Designing a minibinder against a Nocardiaceae tail terminator

The target, a tail terminator from Nocardiaceae or possibly one domain of it: MNAPVPFAPGALREFLIGNPDFTVLVDAANVTTRELPDPLRSPCVTIRVPGNVGVDPMLRRPMLVINAWVPPVKITKSPLDPDEEAWNIAALAGQLIGRARNVRFRESVWSGEWKTGPVVPDPDVKRGVDSPLYRAFIAVELKLREKPAR

The starting binder, a minibinder of 69 residues: SFEQALRFMRSLLDRFVEDAEEGEPSDAEEDIAQTLAMLEELFSPELVERLLGSEEFQEAIEEFRRRIQ

In silico complex, binder last:
């Protein structure tokens, strides 16, 4: 039976929300493979696969982008600088994914590698200059393979 | 910013070179395409267009091709 092509962003979401150290920083409901909420009321992580092209279902190496988004201090009420908070979230995601080996996700098994980042760009002001969004991002690579038959 | 995008691009290309030096299979044009997809995901279209038209971009790609051979 041919396994479906694995949904790599879902694999990372499931992995991150299962880690208590990560969910202290970002509520599990705010780790998403979809759009960033508007308005943003708390830290949020978005996970995406830009330009993923499947070559072989048994050996896939998608590159993913993980963005950590943090609203202004007046909203988070955090003692941390929002840039630092975003950096901490992205860096922890990178550490956890980079150390992940043979993690099960549905009909696949994956291992992770932290490729680059975190990068902290200027705050995103698309929602208004009075409502900046602070962001840090990393790039990671997954090595996915079909789970062996048992 | 332009400088952040350039540094990100170079960092990613350096990692592809490191992977190839450690024996991972590689295809330079596929790695370049992946890098461009990442830039387009992470940075504004205006910034990406500026980067793609820059000498800094051309130099980085030429250097990457030499290193990955």
């Amino acid at each position: 039976m041919n396994a479906p092509v694995p949904f790599a962003p879902g694999a990372l979401r499931e992995f991150l929300i299962g880690n208590p150290d990560f969910t202290v920083l970002v509520d599990a409901a705010n780790v998403t493979t979809r759009e960033l909420p508007d308005p943003l009321r708390s830290p949020c992580v978005t996970i995406r696969v830009p330009g993923n092209v499947g070559v072989d279902p048994m050996l896939r190496r998608p590159m993913l982008v993980i963005n950590a988004w943090v609203p202004p201090v007046k909203i988070t009420k955090s003692p941390l600088d929002p840039d630092e908070e975003a950096w901490n979230i992205a860096a922890l995601a990178g550490q956890l994914i980079g150390r992940a080996r043979n993690v099960r996700f549905r009909e696949s098994v994956w291992s992770g590698e932290w490729k680059t980042g975190p990068v902290v760009p200027d705050p995103d002001v698309k929602r208004g200059v009075d409502s900046p969004l602070y962001r840090a991002f990393i790039a990671v690579e997954l090595k996915l393979r079909e789970k062996p038959a048992r | 910013s332009f400088e952040q995008a350039l540094r990100f691009m170079r960092s990613l290309l350096d990692r592809f070179v490191e992977d190839a030096e450690e024996g991972e299979p590689s295809d330079a044009e596929e790695d370049i395409a992946q890098t461009l997809a990442m830039l387009e995901e992470l940075f504004s279209p205006e910034l990406v267009e500026r980067l793609l038209g820059s000498e800094e971009f051309q130099e980085a790609i030429e250097e990457f091709r030499r290193r990955i051979q």

The site lay mostly on the target's strands, where M63, V65, F137 and A139 formed a nonpolar patch, bordered by P50, T116 and charged residues including R48, R61, E113 and K115. The binder covered it with its first two helices and adjoining loops. All structures and effects described here were computed, not measured. Each step edited the running best and was compared with it.

Step 1. The edits were Q4→N, Q34→H, E41→K and L42→A. Q4 had hydrogen-bonded to the target's V120 backbone, Q34 had touched its M63, E41 had formed a salt bridge with its R48, and L42 had rested on its V65 and F137. In this mutant, predicted binding was greatly diminished, and no reliable pose emerged. Placing lysine beside an arginine and shrinking a packed leucine were both plausible causes.

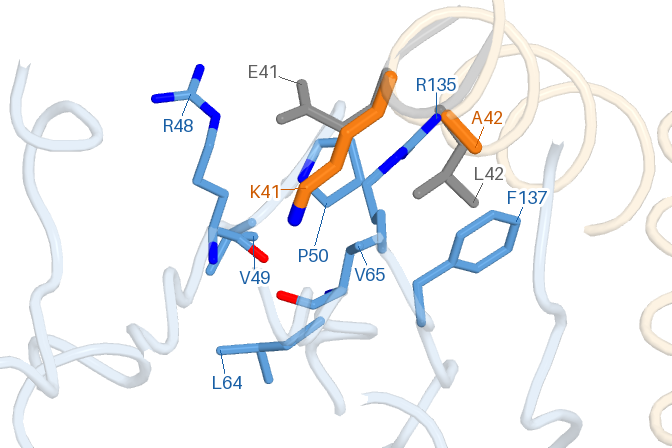
E41→K and L42→A laid onto the starting pose near the target's R48, V65 and F137, with old side chains gray, new ones orange and target residues blue. Each close-up shows one of several predicted models, with close polar atoms joined by dashes; only those that persist from model to model count as bonds in the text.

Step 2. Consider L12→Y, R15→K and E41→A. L12 had touched the target's M63, R15 had paired with its E113 and hydrogen-bonded to its W114 and K115 backbone, and E41 had paired with its R48. The set was predicted to worsen binding greatly, leaving the pose uncertain. Alanine cannot form a salt bridge, and lysine offers fewer hydrogen-bond donors than arginine, so both edges of the interface may have suffered.

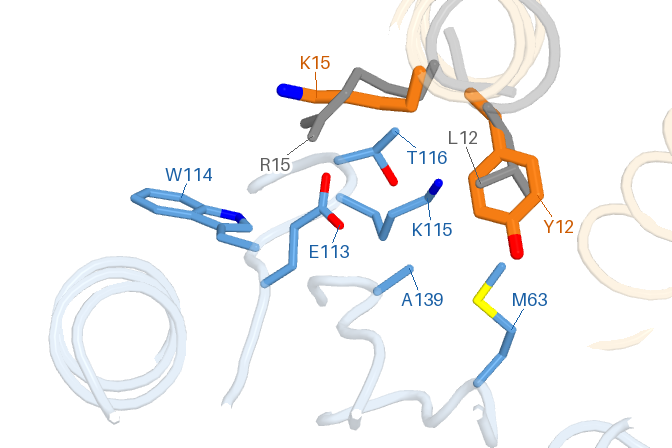
R15→K and L12→Y near the target's M63, W114 and K115.

Step 3. Next came L12→F, R15→V, D19→E and F43→Y, whose original residues had met the target's M63, residues 113–115, K115 and F137, respectively. The variant was modelled as affinity-reducing. F12, E19 and Y43 kept their partners, but V15 only packed against the target's K115, forming no polar bonds. Binder F8 also lost the target's A139, and binder M38 its M63, suggesting looser central packing.

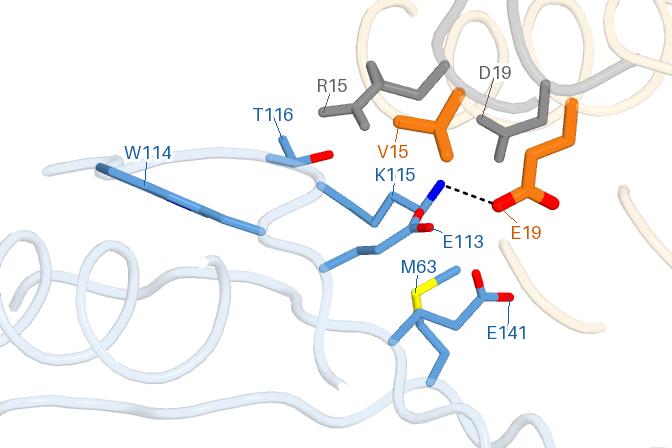
R15→V and D19→E near the target's E113, K115 and E141.

Step 4. This mutant carried Q4→Y, F8→V, E41→Q and F43→M. Q4 and E41 had bonded to the target's V120 and R48, F8 had lain across its T116, F137 and A139, and F43 had touched its F137. Computed binding fell steeply, with no dependable pose. Losing both rings around the target's F137 could have undone the packing, although the charge at binder position 41 went too.

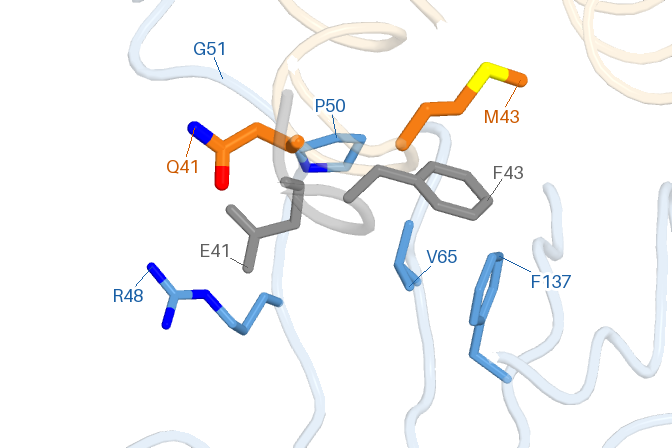
E41→Q and F43→M near the target's R48, P50 and F137.

Step 5. Take E24→L, M38→L, E41→Y and F43→H. E24 and E41 had paired with the target's R61 and R48, M38 had reached its P50, M63, V65 and A139, and F43 had met its F137. These edits were expected to weaken binding severely, and the binder could not be placed with confidence. Acidic partners were removed, and branched leucine may have fitted less well than flexible methionine.

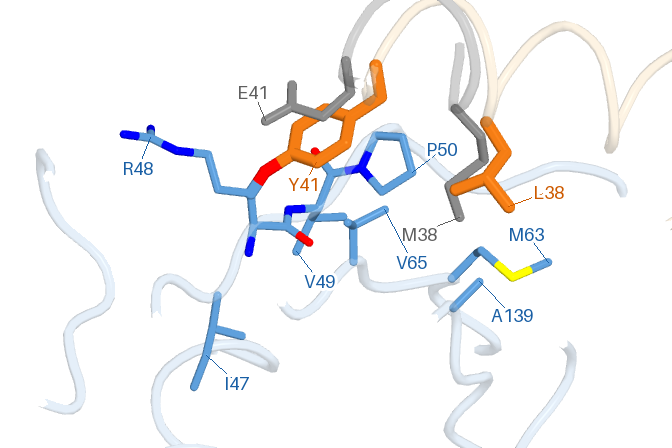
E41→Y and M38→L near the target's R48, P50, M63 and V65.

Step 6. The edits were E24→D and L42→M. E24 had paired with the target's R61, while L42 had packed on its V65 and F137 and made a backbone hydrogen bond to its R135. The pair was predicted to reduce affinity. All these interactions survived, so the contacts did not explain the decline.

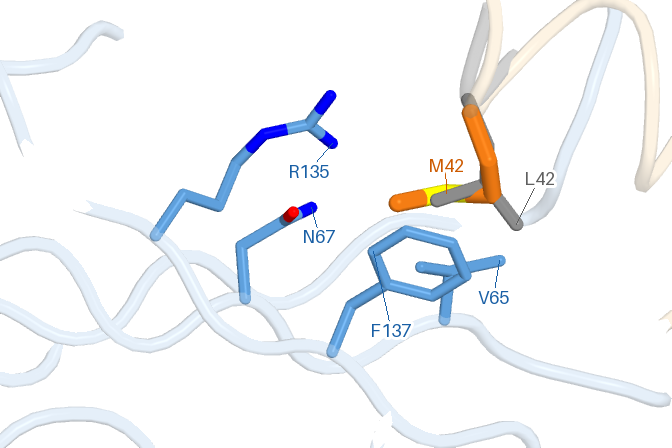
L42→M near the target's V65, R135 and F137.

Step 7. This mutant combined the same E24→D and L42→M with P25→I, at a loop proline that had made no lasting target contact. Modelled binding was diminished. D24 and M42 behaved as before, and I25 only grazed the target's R61, apparently too little to compensate.

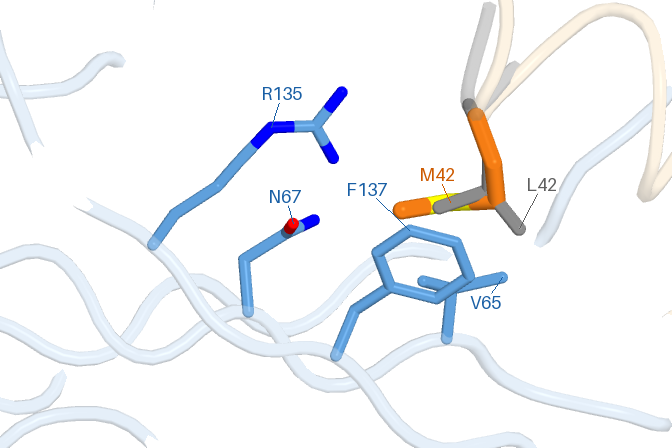
L42→M among the target's V65, N67, R135 and F137.

Step 8. Consider Q34→M and L42→V, where Q34 had touched the target's M63 and L42 its V65, F137 and R135. They were predicted to improve binding and became part of the running best, the first change from the start. Both new residues kept those partners, and binder L12 gained contact with the target's T116. Methionine probably suited its nonpolar neighbor better than an amide did, and compact valine may have let the helix settle, but neither was tested alone.

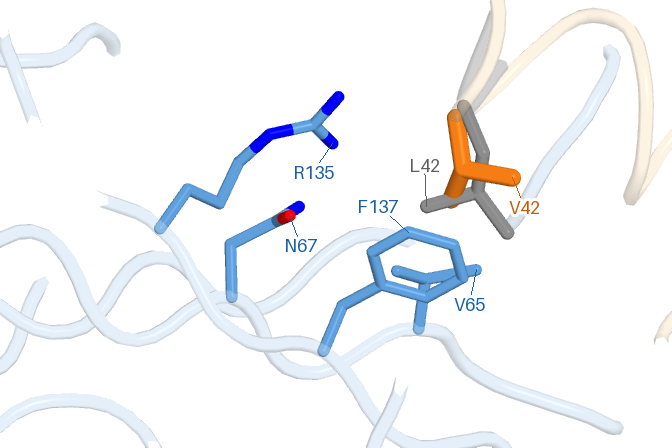
L42→V near the target's V65, R135 and F137.

Step 9. Next came S11→N, E22→R, D27→N and I61→V. Only S11 had held a steady contact, a hydrogen bond to the target's T116. The variant was computed to enhance affinity, and all four edits were carried forward. N11 kept that bond and added packing, while R22 paired with the target's E113, despite lying near its K115 and K143. N27 and V61 made no steady contact. The longer polar reach at 11 and 22 may have helped.

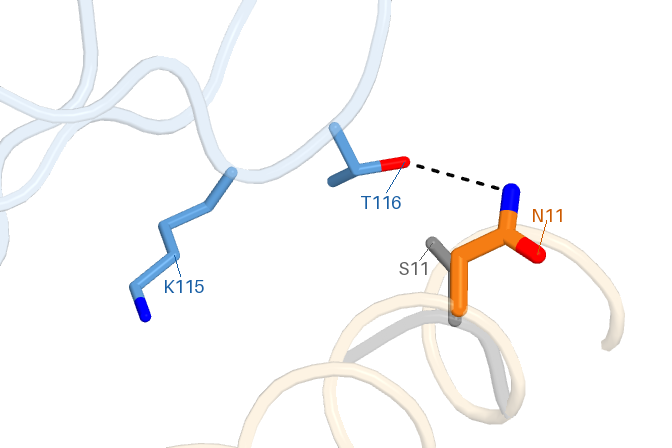
S11→N beside the target's K115 and T116.

Step 10. This mutant carried F16→Y, E41→Y and V42→T. F16 had touched the target's M63, E41 its R48, P50 and V65, and V42 its V65 and F137. Predicted binding dropped sharply, and no trustworthy pose remained. Each edit brought a hydroxyl toward nonpolar surface, where shedding water is costly, and this may have compounded the loss of the acid.

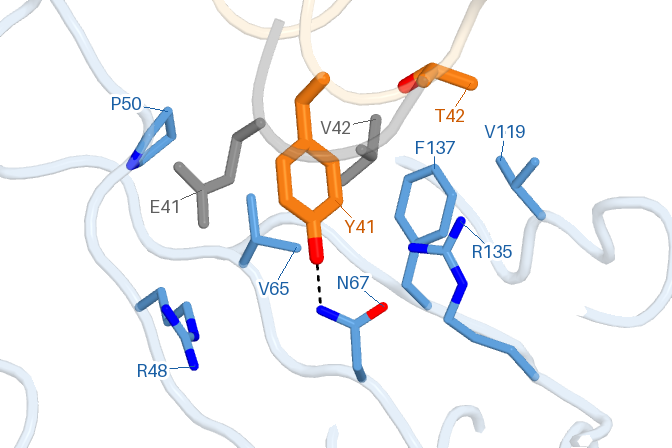
E41→Y and V42→T near the target's R48, V65 and F137.

Step 11. Take R15→K, E41→D and F43→L. R15 had bonded to the target's W114 and K115 backbone, E41 had paired with its R48, and F43 had rested on its F137. The set was modelled to worsen binding greatly. D41 kept the salt bridge, but K15 lost the backbone bonds and L43 had no lasting contact. Keeping charge or hydrophobicity seemed insufficient without the original shapes.

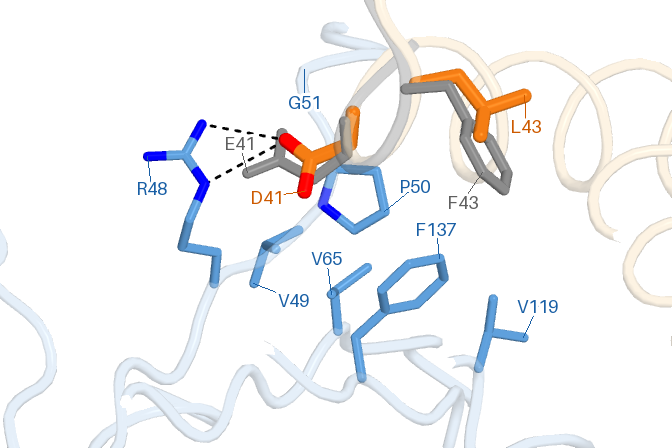
E41→D and F43→L near the target's R48, V65 and F137.

Step 12. The edits were F8→Y, L12→Q, P25→R and F43→L. F8 and F43 had shared the target's F137, L12 had touched its M63 and T116, and P25 had brushed its R61. The variant was predicted to reduce affinity greatly and had no reliable pose. Polar groups at 8 and 12 may have disrupted the nonpolar center, and R25 may have been repelled by the target's arginines.

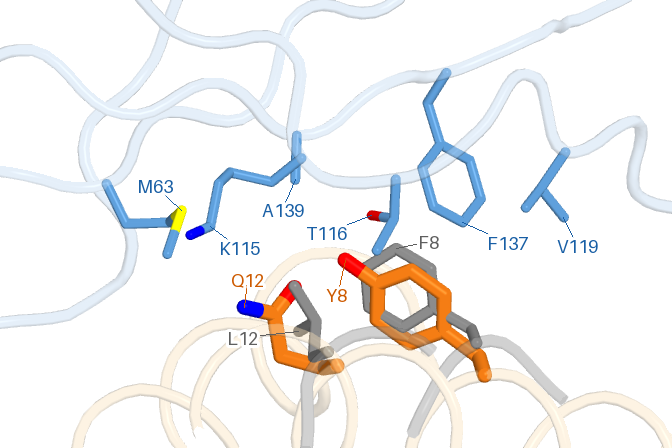
F8→Y and L12→Q near the target's M63, T116 and F137.

Step 13. This mutant carried Q4→A, R22→M and P25→S. Q4 had by now packed on the target's V119 as well as bonding to its V120, R22 had paired with its E113, and P25 had brushed its R61. Computed binding was much diminished. A4 and M22 made no steady contact, while S25 still grazed the target. The lost polar anchors on helix 1 were the likeliest cause.

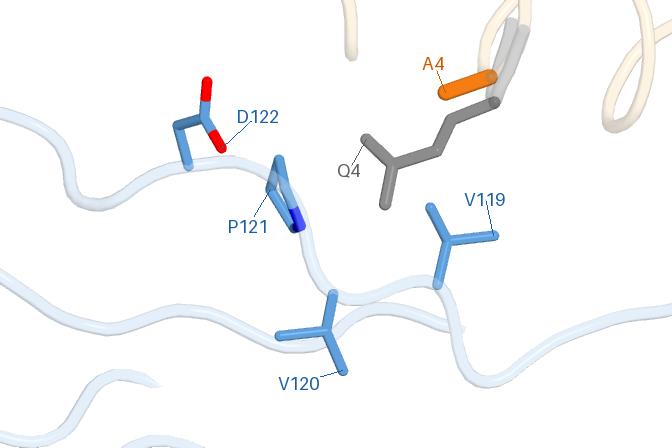
Q4→A beside the target's V119, V120 and P121.

Step 14. Consider P25→E, T35→V and L47→V, of which only P25 had touched the target, lightly at R61. They were predicted to improve binding and joined the running best. E25 just reached the target's R60, and neither valine made steady contact. Elsewhere, binder E30 paired with the target's R60 and binder F16 packed on its R61, while binder L12 and E24 lost its M63 and R61, respectively. The benefit may have been indirect, through a repositioned loop.

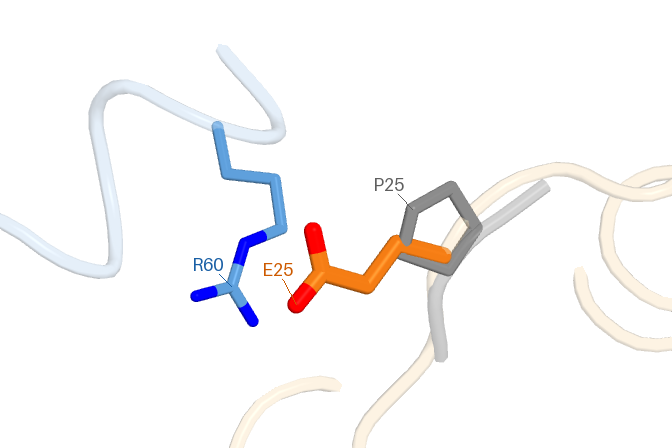
P25→E near the target's R60.

Step 15. Next came E25→L and E41→R. E25 had skimmed the target's R60, and E41 had paired with its R48. The variant was modelled as strongly affinity-reducing, with no dependable pose. Since E25 had made so little contact, setting arginine against arginine was the more likely culprit.

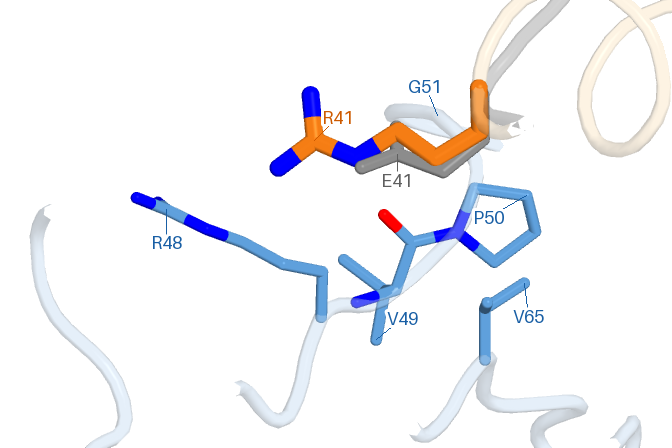
E41→R near the target's R48, P50 and V65.

Step 16. This mutant carried N11→T, R15→S and M34→Q. N11 had bonded to the target's T116, R15 to its W114 and K115 backbone, and M34 now spanned its V53, M58 and M63. Predicted binding was diminished. T11 packed without a hydrogen bond, S15 bonded only to the target's K115, and Q34 kept only its M63. Both polar anchoring and nonpolar coverage had thinned, and either could have mattered.

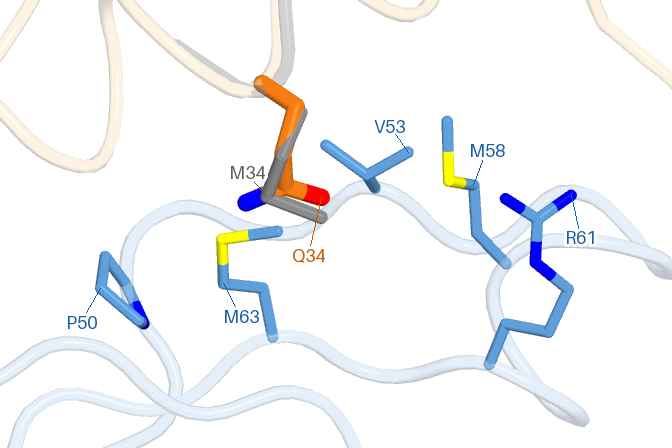
M34→Q near the target's V53, M58 and M63.

Step 17. Take L12→N, E24→D, E25→D and E41→D. L12 had touched the target's T116, E24 had now paired with its K143, E25 had skimmed its R60, and E41 had met its R48, P50 and V65. The edits were expected to worsen binding greatly. N12 hydrogen-bonded to the target's T116, while binder N11 lost that bond. D24 lost its salt bridge, D25 grazed the target's R61, and D41 kept its bridge but no longer touched the target's V65. The shorter acids probably lacked reach.

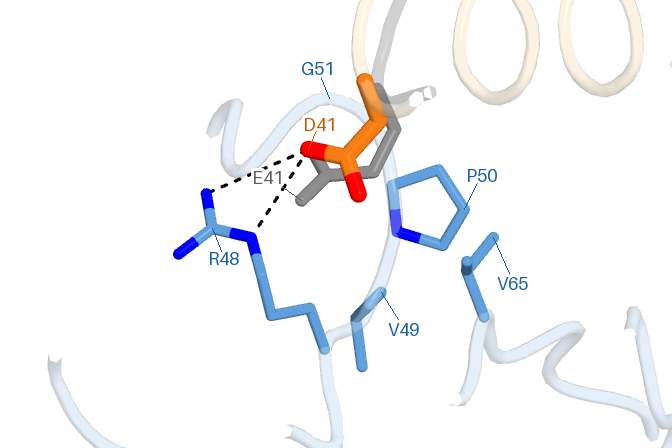
E41→D near the target's R48, P50 and V65.

The best design overall came from step 14 and included the edits of steps 8 and 9. It had a confidently modelled interface and far better predicted binding than the start.

Its sequence: SFEQALRFMRNLLDRFVEDAERGEESNAEEDIAMVLAMLEEVFSPEVVERLLGSEEFQEAVEEFRRRIQ

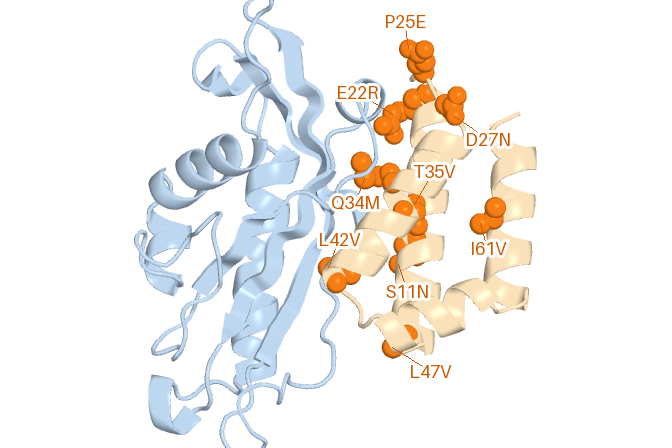
The whole final complex, with the target pale blue, the binder pale orange and side chains differing from the start as orange spheres.

Because edits always came in groups, individual preferences remain inferences. The predictions favor a nonpolar binder center: phenylalanines at 8 and 43 against the target's F137, L12 on its T116, F16 on its M63, M34 on its V53, M58 and M63, M38 across its P50, M63, V65 and A139, and a compact V42 on its V65 and F137.

Around that center, they favor polar side chains with enough reach: binder Q4 and R15 for the target's exposed backbone, N11 for its T116, and acids at 19, 24, 30 and 31 for its R60, R61, K115 and K143. Glutamate at 41 appears especially suitable, since it both pairs with the target's R48 and packs on its P50 and V65, and every variant replacing it fared far worse. The predictions argue against positive charge facing that arginine, polar groups in the center, and shortening the side chains at 4, 15, 24 and 41.